# Nanobody design against an ArsR/SmtB family transcription factor

Our target is a metalloregulator ArsR/SmtB family transcription factor from Micrococcales.

Target sequence: MVQMTAESEDRAIAGAVDVFRTLAEGTRIRIILALAQHPESSVGQLASRVGRPAPAVSQHLNRLQRSGMVRRQRDGQRMLYHLVDEHAADLANTALHYAAVHLEDRPTHHAQTR

Starting nanobody, numbered sequentially along the chain: QVQLVESGGGSVQAGGSLRLSCAASGNVAILENLGWFRQAPGKEREGVAALTKLFDETYYADSVKGRFTVSLDNAKNTVYLQMNSLKPEDTALYYCAASDRIISNFLKNPDKVNYWGQGTQVTVSA

Backbone model:
């Protein structure tokens, strides 16, 4: 039997909030979805796919790694990034679907419009 | 709900060209991977060409690279497959395919396709 406490439940909720805070950024959503499609990618490949400078993408990758959504692995002279598992991509895809169905008329936070 | 309707199939001599069209209707805003699969008699359905709408990125099976081009007219919600330098081996029933998710290896994962068209026949004679 797993013993559940008020502290354990509070930590679980705080963790979920941190997950959504990490995903509340357009470039990070794009990086996650690019990695869902191309499972092992360098910073340069990701920067090209998401349309942002490599230093900005690298900063976002550090945030995603700290949150446990991506991992990196050295491949020769470069670092390749991949999703830890399918959950981050599932969340990002679900958010895109939700927005397309329910929020289509609302402007985006990053000046990208419908 | 999304409906996919293919057109443009037919018979052509080897070396010829055809353009397939796939008109998408319904709640098309949810679609992220769109493309084409084909199935020749006695063979399994295989991915041909597709694109990811979010990244405006196209990708192809090795057997068609350099000969086929997939494109999207976003205003018409229509996916095209331009097929050049056709070979008898390209003879197949061609299916429009779409997914509402961005996934790895879309062309190798027909199980993850959410929406299929009914197919259009392409026949390439020697």
């Amino acid at each position: 039997m797993v013993q559940m406490t008020a502290e354990s439940e509070d930590r679980a909720i705080a963790g979920a909030v941190d997950v959504f805070r990490t995903l509340a950024e357009g470039t990070r959503i794009r990086i996650i979805l690019a990695l869902a499609q191309h499972p092992e990618s360098s910073v340069g490949q990701l920067a090209s796919r998401v349309g942002r400078p490599a230093p900005a993408v690298s900063q976002h990758l550090n945030r995603l790694q700290r949150s446990g959504m991506v991992r990196r692995q050295r491949d020769g002279q470069r670092m390749l990034y991949h999703l830890v598992d399918e959950h981050a991509a599932d969340l990002a895809n679900t958010a895109l679907h939700y927005a397309a169905v329910h929020l289509e008329d609302r402007p985006t936070h990053h000046a990208q419009t419908r | 709900q999304v409906q996919l309707v293919e057109s443009g199939g037919g018979s052509v001599q080897a070396g010829g060209s055809l353009r397939l069209s796939c008109a998408a209707s319904g709640n098309v805003a949810i679609l992220e991977n769109l493309g084409w699969f084909r199935q020749a008699p006695g063979k399994e359905r295989e991915g041909v060409a597709a694109l990811t709408k979010l990244f405006d990125e196209t990708y192809y099976a090795d057997s068609v690279k350099g000969r086929f081009t997939v494109s999207l007219d976003n205003a018409k919600n229509t996916v095209y497959l331009q097929m050049n330098s056709l070979k008898p081996e390209d003879t197949a029933l061609y299916y429009c395919a779409a997914s509402d998710r961005i996934i790895s290896n879309f062309l190798k994962n027909p199980d993850k396709v959410n929406y299929w068209g009914q197919g259009t026949q392409v026949t390439v004679s020697a």

Every structure and binding outcome here is predicted by computation; nothing has been measured.

## Round 1: I30V + K108G

We begin with I30V + K108G, and predicted affinity increases. In CDR1, the smaller valine rests against target H97 just as isoleucine did, and the binder's D100 now leans on that histidine too. Position 108, in CDR3, makes no lasting contact as either lysine or glycine. We cannot divide the credit, and the pair becomes our baseline.

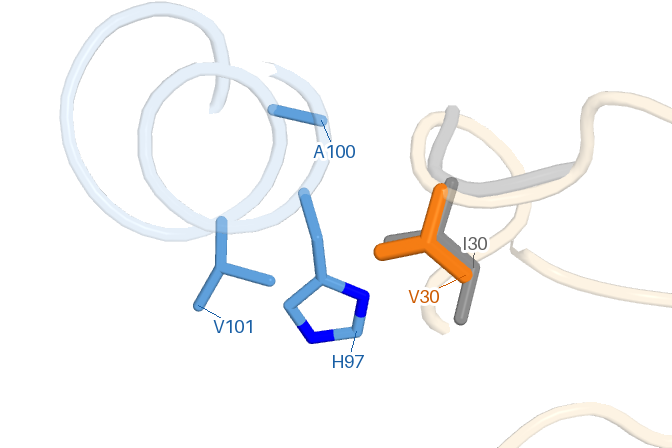
I30V beside target H97, A100 and V101, with the old side chain gray, the new one orange and target residues blue. In every panel, a dashed line is a polar contact in that particular model; some don't hold up in repeat predictions, and the text doesn't count them.

## Round 2: F55H + R101I + S104M

With F55H + R101I + S104M, computed binding goes down sharply. In the baseline, F55 of CDR2 lies against target R30, L33 and A34. In CDR3, R101 forms a salt bridge with target D90, and S104 makes a backbone-to-backbone hydrogen bond with target A36. The variant cannot be placed reliably on the target, so we cannot see which of these interactions fails.

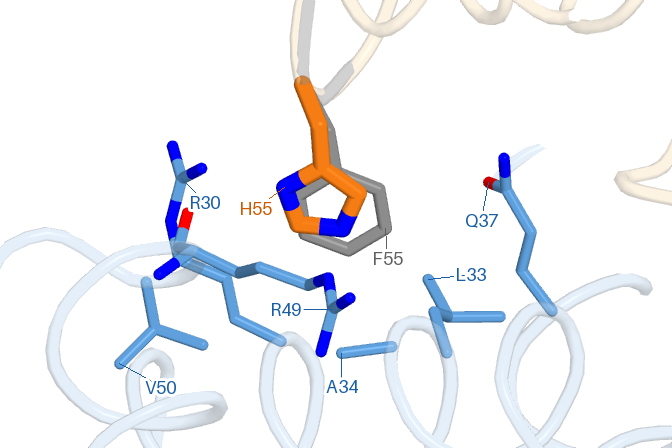
F55H, laid onto the earlier design's pose, near target R30, L33, A34 and R49.

## Round 3: Y59H

Y59H, on its own, is inferior by the score. The CDR2 tyrosine only grazes target Q37, whereas histidine hydrogen-bonds to it, and the binder's E57 also settles against target R49. These added contacts do not explain the decline, so notice that a new hydrogen bond need not make a better design. We keep the tyrosine.

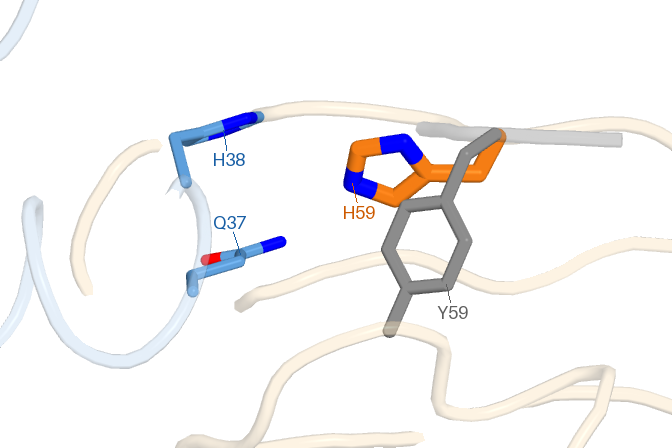
Y59H with target Q37 and H38.

## Round 4: E32Q + N33F + R101K

E32Q + N33F + R101K leaves predicted affinity about the same. Binder position 32 brushes target L96 either way, and the new phenylalanine reaches target Q37. Lysine at 101 stays against target N93 but, despite its positive charge, loses the salt bridge to D90. CDR2 contacts also shift, with Y59 hydrogen-bonding to target Q37. Gains and losses may cancel, and the baseline stands.

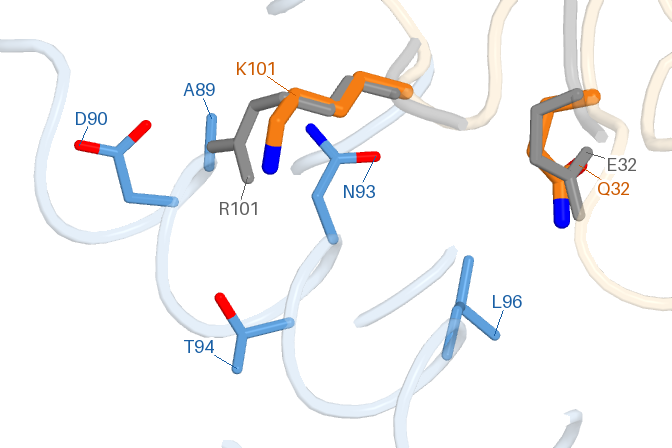
R101K and E32Q, with target D90, N93 and L96 among the residues drawn.

## Round 5: E57A + Y59Q + I103Q

Next comes E57A + Y59Q + I103Q, and predicted affinity decreases steeply. The binder's E57 lies against target H38 and hydrogen-bonds to it, and the short, nonpolar alanine does neither. Glutamine at 59 loses the light touch on target Q37, while position 103 still skims target A36 and Q37. Losing the H38 interaction is a plausible cause, though it is not isolated.

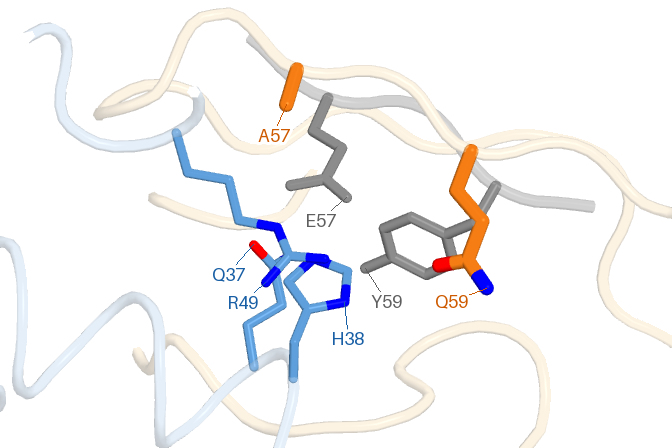
E57A and Y59Q near target Q37, H38 and R49.

## Round 6: V30H + F55V + I103K

The combination V30H + F55V + I103K is far inferior by the score. It yields no trustworthy model of the complex, so we reason from the baseline. Valine offers much less surface than phenylalanine to cover target L33 and A34. The other changes put polar groups where nonpolar ones met target H97 and the edge of A36 and Q37. Any of these could contribute.

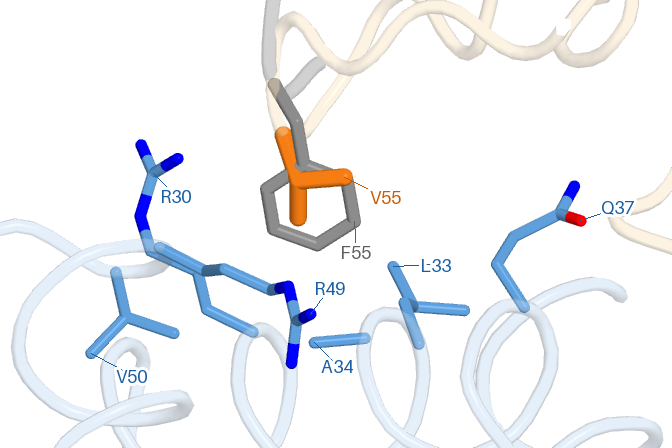
F55V among target R30, L33, A34, Q37, R49 and V50.

## Round 7: V30S + F55D

When we try V30S + F55D, computed binding goes down a long way. The binding mode is again uncertain. Serine gives target H97 less nonpolar surface than valine does. Aspartate might seem a partner for target R30, but it also brings a charge to the hydrophobic L33 and A34, which is probably costly.

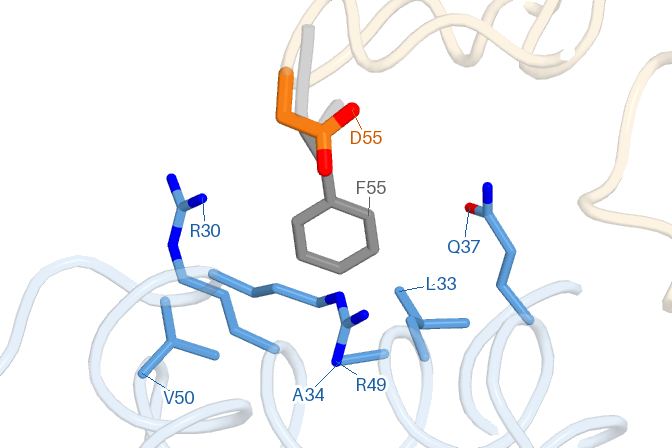
F55D, overlaid on the earlier design's pose, with target R30, L33 and A34 among its neighbors.

## Round 8: F55Y + I103G + S104A

For F55Y + I103G + S104A, predicted affinity decreases greatly. No dependable placement emerges, although tyrosine preserves the aromatic ring. Its hydroxyl may fit poorly near target L33 and A34. Equally, glycine and alanine may alter the stretch of CDR3 that meets target A36, Q37 and P39, so we cannot single out the tyrosine.

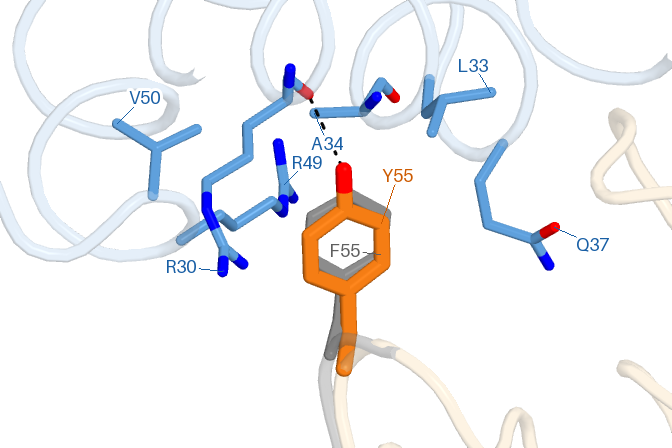
F55Y near target R30, L33, A34 and R49.

## Round 9: E32Q

Now we take E32Q alone, and computed binding goes up. Both side chains only brush target L96, so the contacts offer no explanation. Perhaps a neutral amide sits more comfortably beside leucine than a charged carboxylate does. We carry E32Q into the baseline, and we can infer that its two companions in round 4 together offset its benefit.

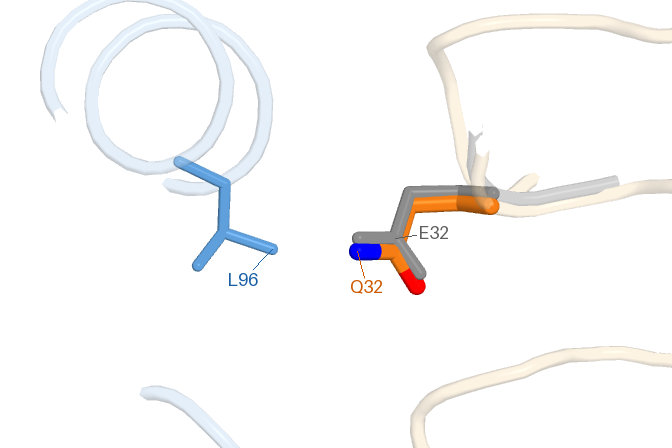
E32Q next to target L96.

## Round 10: L54I + S104D

L54I + S104D proves inferior by the score. Leucine in CDR2 sits firmly against target L33, while isoleucine, branched closer to the backbone, only skims R30, L33 and L96. Aspartate at 104 keeps the backbone bond to target A36 and the contact with P39, but no longer rests on Q37. The binder's A29 gains contact with target A100, while its D100 loosens against H97. A poorer fit at either changed site could be responsible.

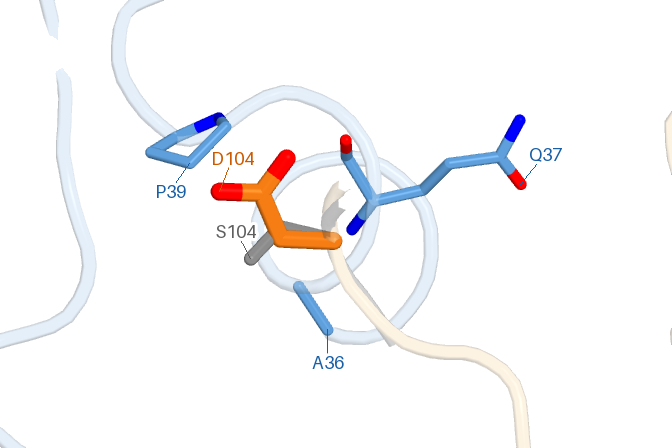
S104D with target A36, Q37 and P39.

## Round 11: A29L + Y59T + I102T

After A29L + Y59T + I102T, computed binding goes down heavily. The binder's I102 spans target L33 and Q37 while its backbone hydrogen-bonds to N93. The smaller threonine retains L33 and the backbone bond but gives up Q37, as does threonine at 59. Leucine at 29, like alanine, scarcely reaches target A100 and E104. Thinner coverage of Q37 may be the problem.

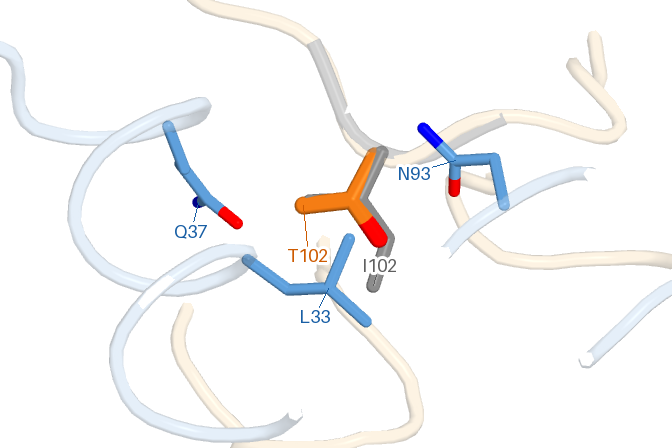
I102T beside target L33, Q37 and N93.

## Round 12: F55Q + S104A

Here F55Q + S104A makes predicted affinity decrease markedly. The model cannot settle on a position for this variant. Glutamine replaces a ring that, in the current baseline, touches target R30, L33, A34 and R49. Alanine could in principle keep the backbone bond to target A36, so the lost ring is the likelier cause, though the serine hydroxyl may matter too.

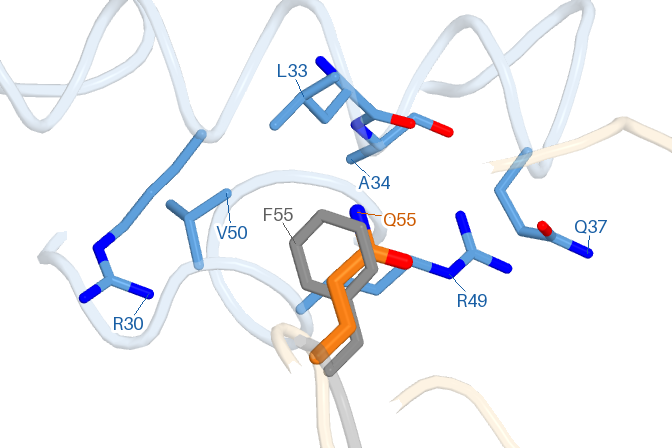
F55Q with target R30, L33, A34, Q37, R49 and V50.

## Round 13: Y59T + I102L

The pair Y59T + I102L comes out far inferior by the score. Without a reliable complex, we have no new contacts to read. Leucine is as hydrophobic as isoleucine, so the site between target L33 and Q37 may demand a particular shape. But Y59T also appeared in round 11, and it could be contributing to both losses.

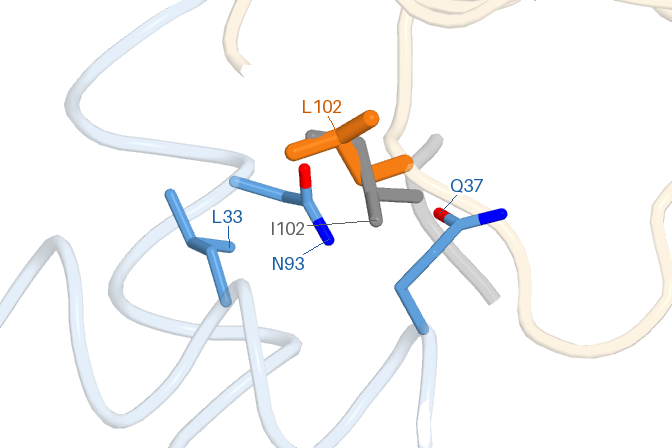
I102L near target L33, Q37 and N93.

## Round 14: V28T + N33I + N109K

With V28T + N33I + N109K, predicted affinity increases. None of these binder positions, 28 and 33 in CDR1 and 109 in CDR3, holds a persistent contact with the target before or after. The effect may be indirect, perhaps through loop shape, and we cannot assign it to one change. All three join the baseline.

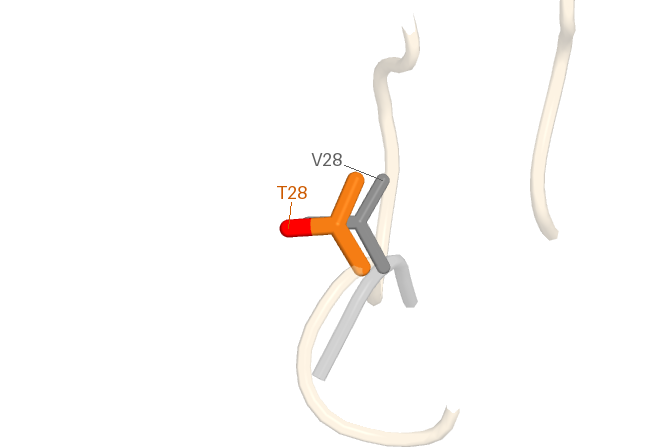
V28T, with no target residue close enough to be drawn.

## Round 15: N27L + F55Q

N27L + F55Q sends computed binding down sharply. Where phenylalanine lay against target L33, A34 and R49, glutamine makes only glancing contacts. Its CDR2 neighbors let go as well: T52 loses its hydrogen bond and contact with target Q37, and L54 comes off L33, although Y59 now engages Q37. Leucine at 27 loses a faint touch on target A100 and V101. The pattern suggests that F55 helps seat the whole of CDR2.

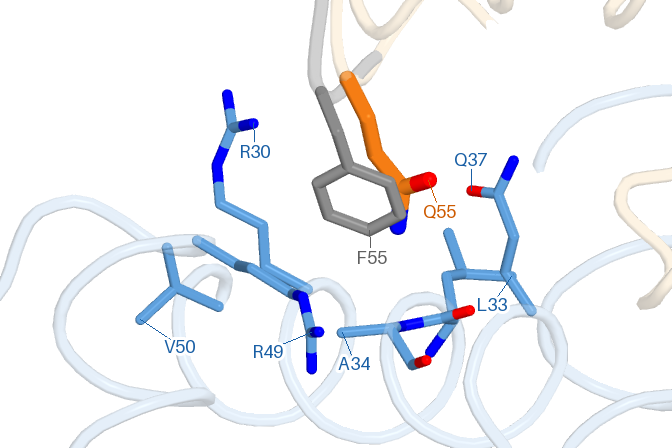
F55Q near target R30, L33, A34, Q37 and R49.

## Round 16: V30N + E57W

On making V30N + E57W, we see predicted affinity decrease drastically. The baseline's E57 hydrogen-bonds to target H38 and forms a salt bridge with R49. Tryptophan is bulky and has no carboxylate to offer them, while asparagine puts a polar group beside target H97. These remain inferences, because the variant's placement is too uncertain to interpret.

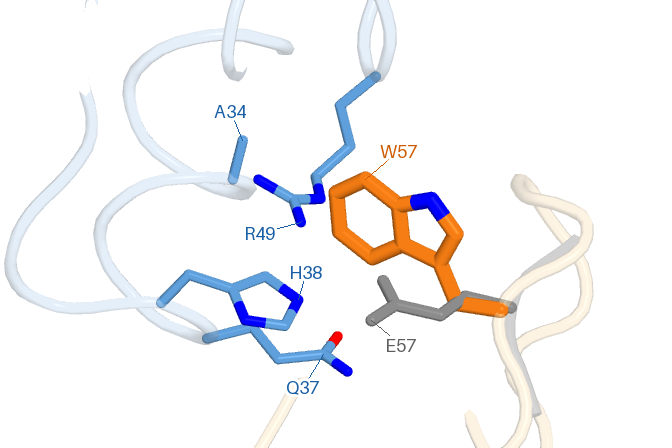
E57W, laid onto the earlier design's pose, with target A34, Q37, H38 and R49.

## Round 17: E57V + Y59N + R101L

By the score, E57V + Y59N + R101L is far inferior. Valine at 57 loses target H38 and merely grazes R49, and asparagine at 59 only brushes H38. Leucine at 101 still lies against target N93, but lacks arginine's salt bridge to D90 and its hydrogen bond to that residue's backbone. Removing charge pairs from both CDR2 and CDR3 probably accounts for much of the drop.

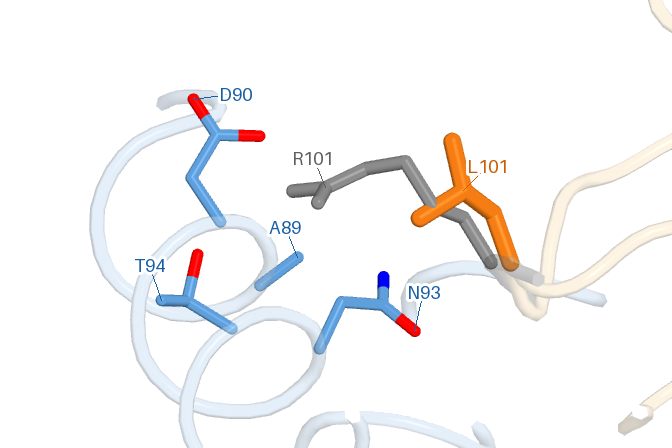
R101L with target A89, D90, N93 and T94.

## Round 18: L54M + R101L

Computed binding for L54M + R101L goes down. The longer methionine keeps target L33 and also reaches L96, while leucine at 101 again holds N93 and gives up D90. Whatever the extra hydrophobic contact offers, it apparently does not repay that loss. The decline is milder than in round 17, suggesting that the changes at 57 and 59 added to the damage there.

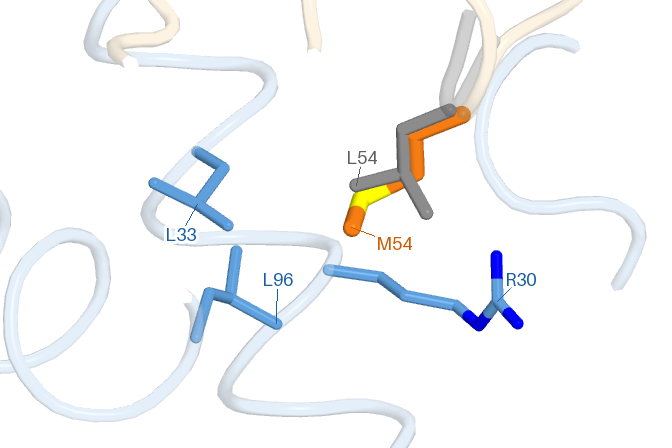
L54M near target R30, L33 and L96.

## Round 19: S104P

The single change S104P makes predicted affinity decrease. Proline stays against target Q37 but loses the contact with P39 and the backbone hydrogen bond to A36. It has no backbone NH to donate and it constrains the loop, either of which could explain this. The binder's Y59 gains a hydrogen bond to target Q37, yet the baseline remains ahead.

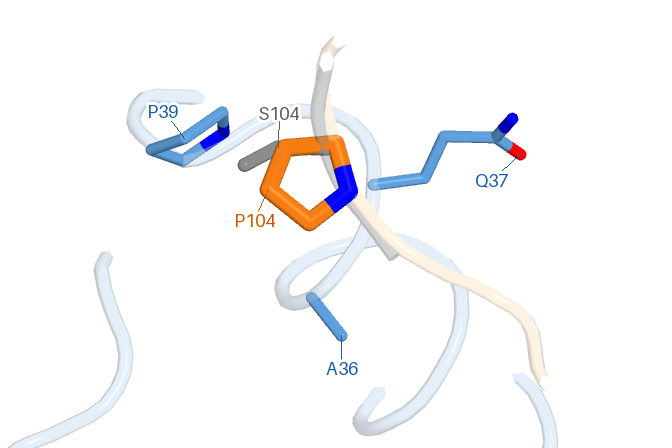
S104P beside target A36, Q37 and P39.

## What this target wants from a binder

Our best design is the round 14 baseline, carrying V28T + I30V + E32Q + N33I + K108G + N109K. It is far superior to the start by the score, and its interface is predicted with confidence.

Final sequence: QVQLVESGGGSVQAGGSLRLSCAASGNTAVLQILGWFRQAPGKEREGVAALTKLFDETYYADSVKGRFTVSLDNAKNTVYLQMNSLKPEDTALYYCAASDRIISNFLGKPDKVNYWGQGTQVTVSA

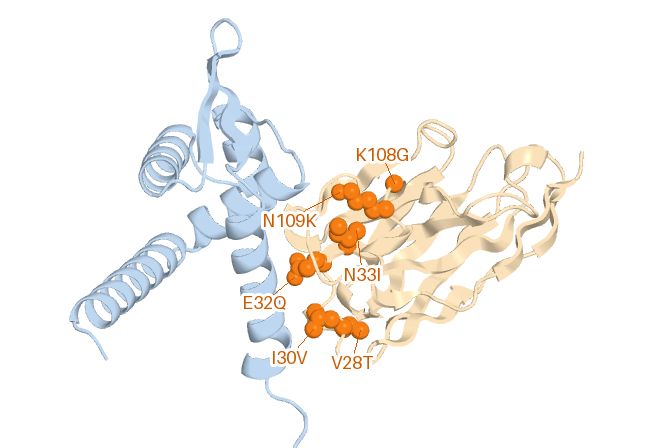
The whole final complex, with the target pale blue, the binder pale orange and side chains that differ from the start as orange spheres.

The predictions favor a hydrophobic center on target L33, supplied by the binder's L54, F55 and I102, with F55 also covering A34 and R49. Every variant lacking that phenylalanine fares far worse, although each carries other changes. Target Q37 is held by a hydrogen bond from the binder's T52 and by contact with I102 and S104.

Around that center, they favor glutamate at 57 for target H38 and R49, arginine at 101 for target D90 and N93, and serine at 104, whose backbone bonds to target A36. Target H97 is met by a small nonpolar side chain at binder position 30 and a hydrogen bond from D100. At the edges, single changes support neutral glutamine over glutamate at 32, and tyrosine over histidine at 59.

The predictions argue against proline at 104 and, less directly, against polar residues at 30 and 55, reshaping I102, or giving up the charge pairs. All the modelled gains come from conservative or peripheral changes that leave the central contacts in place.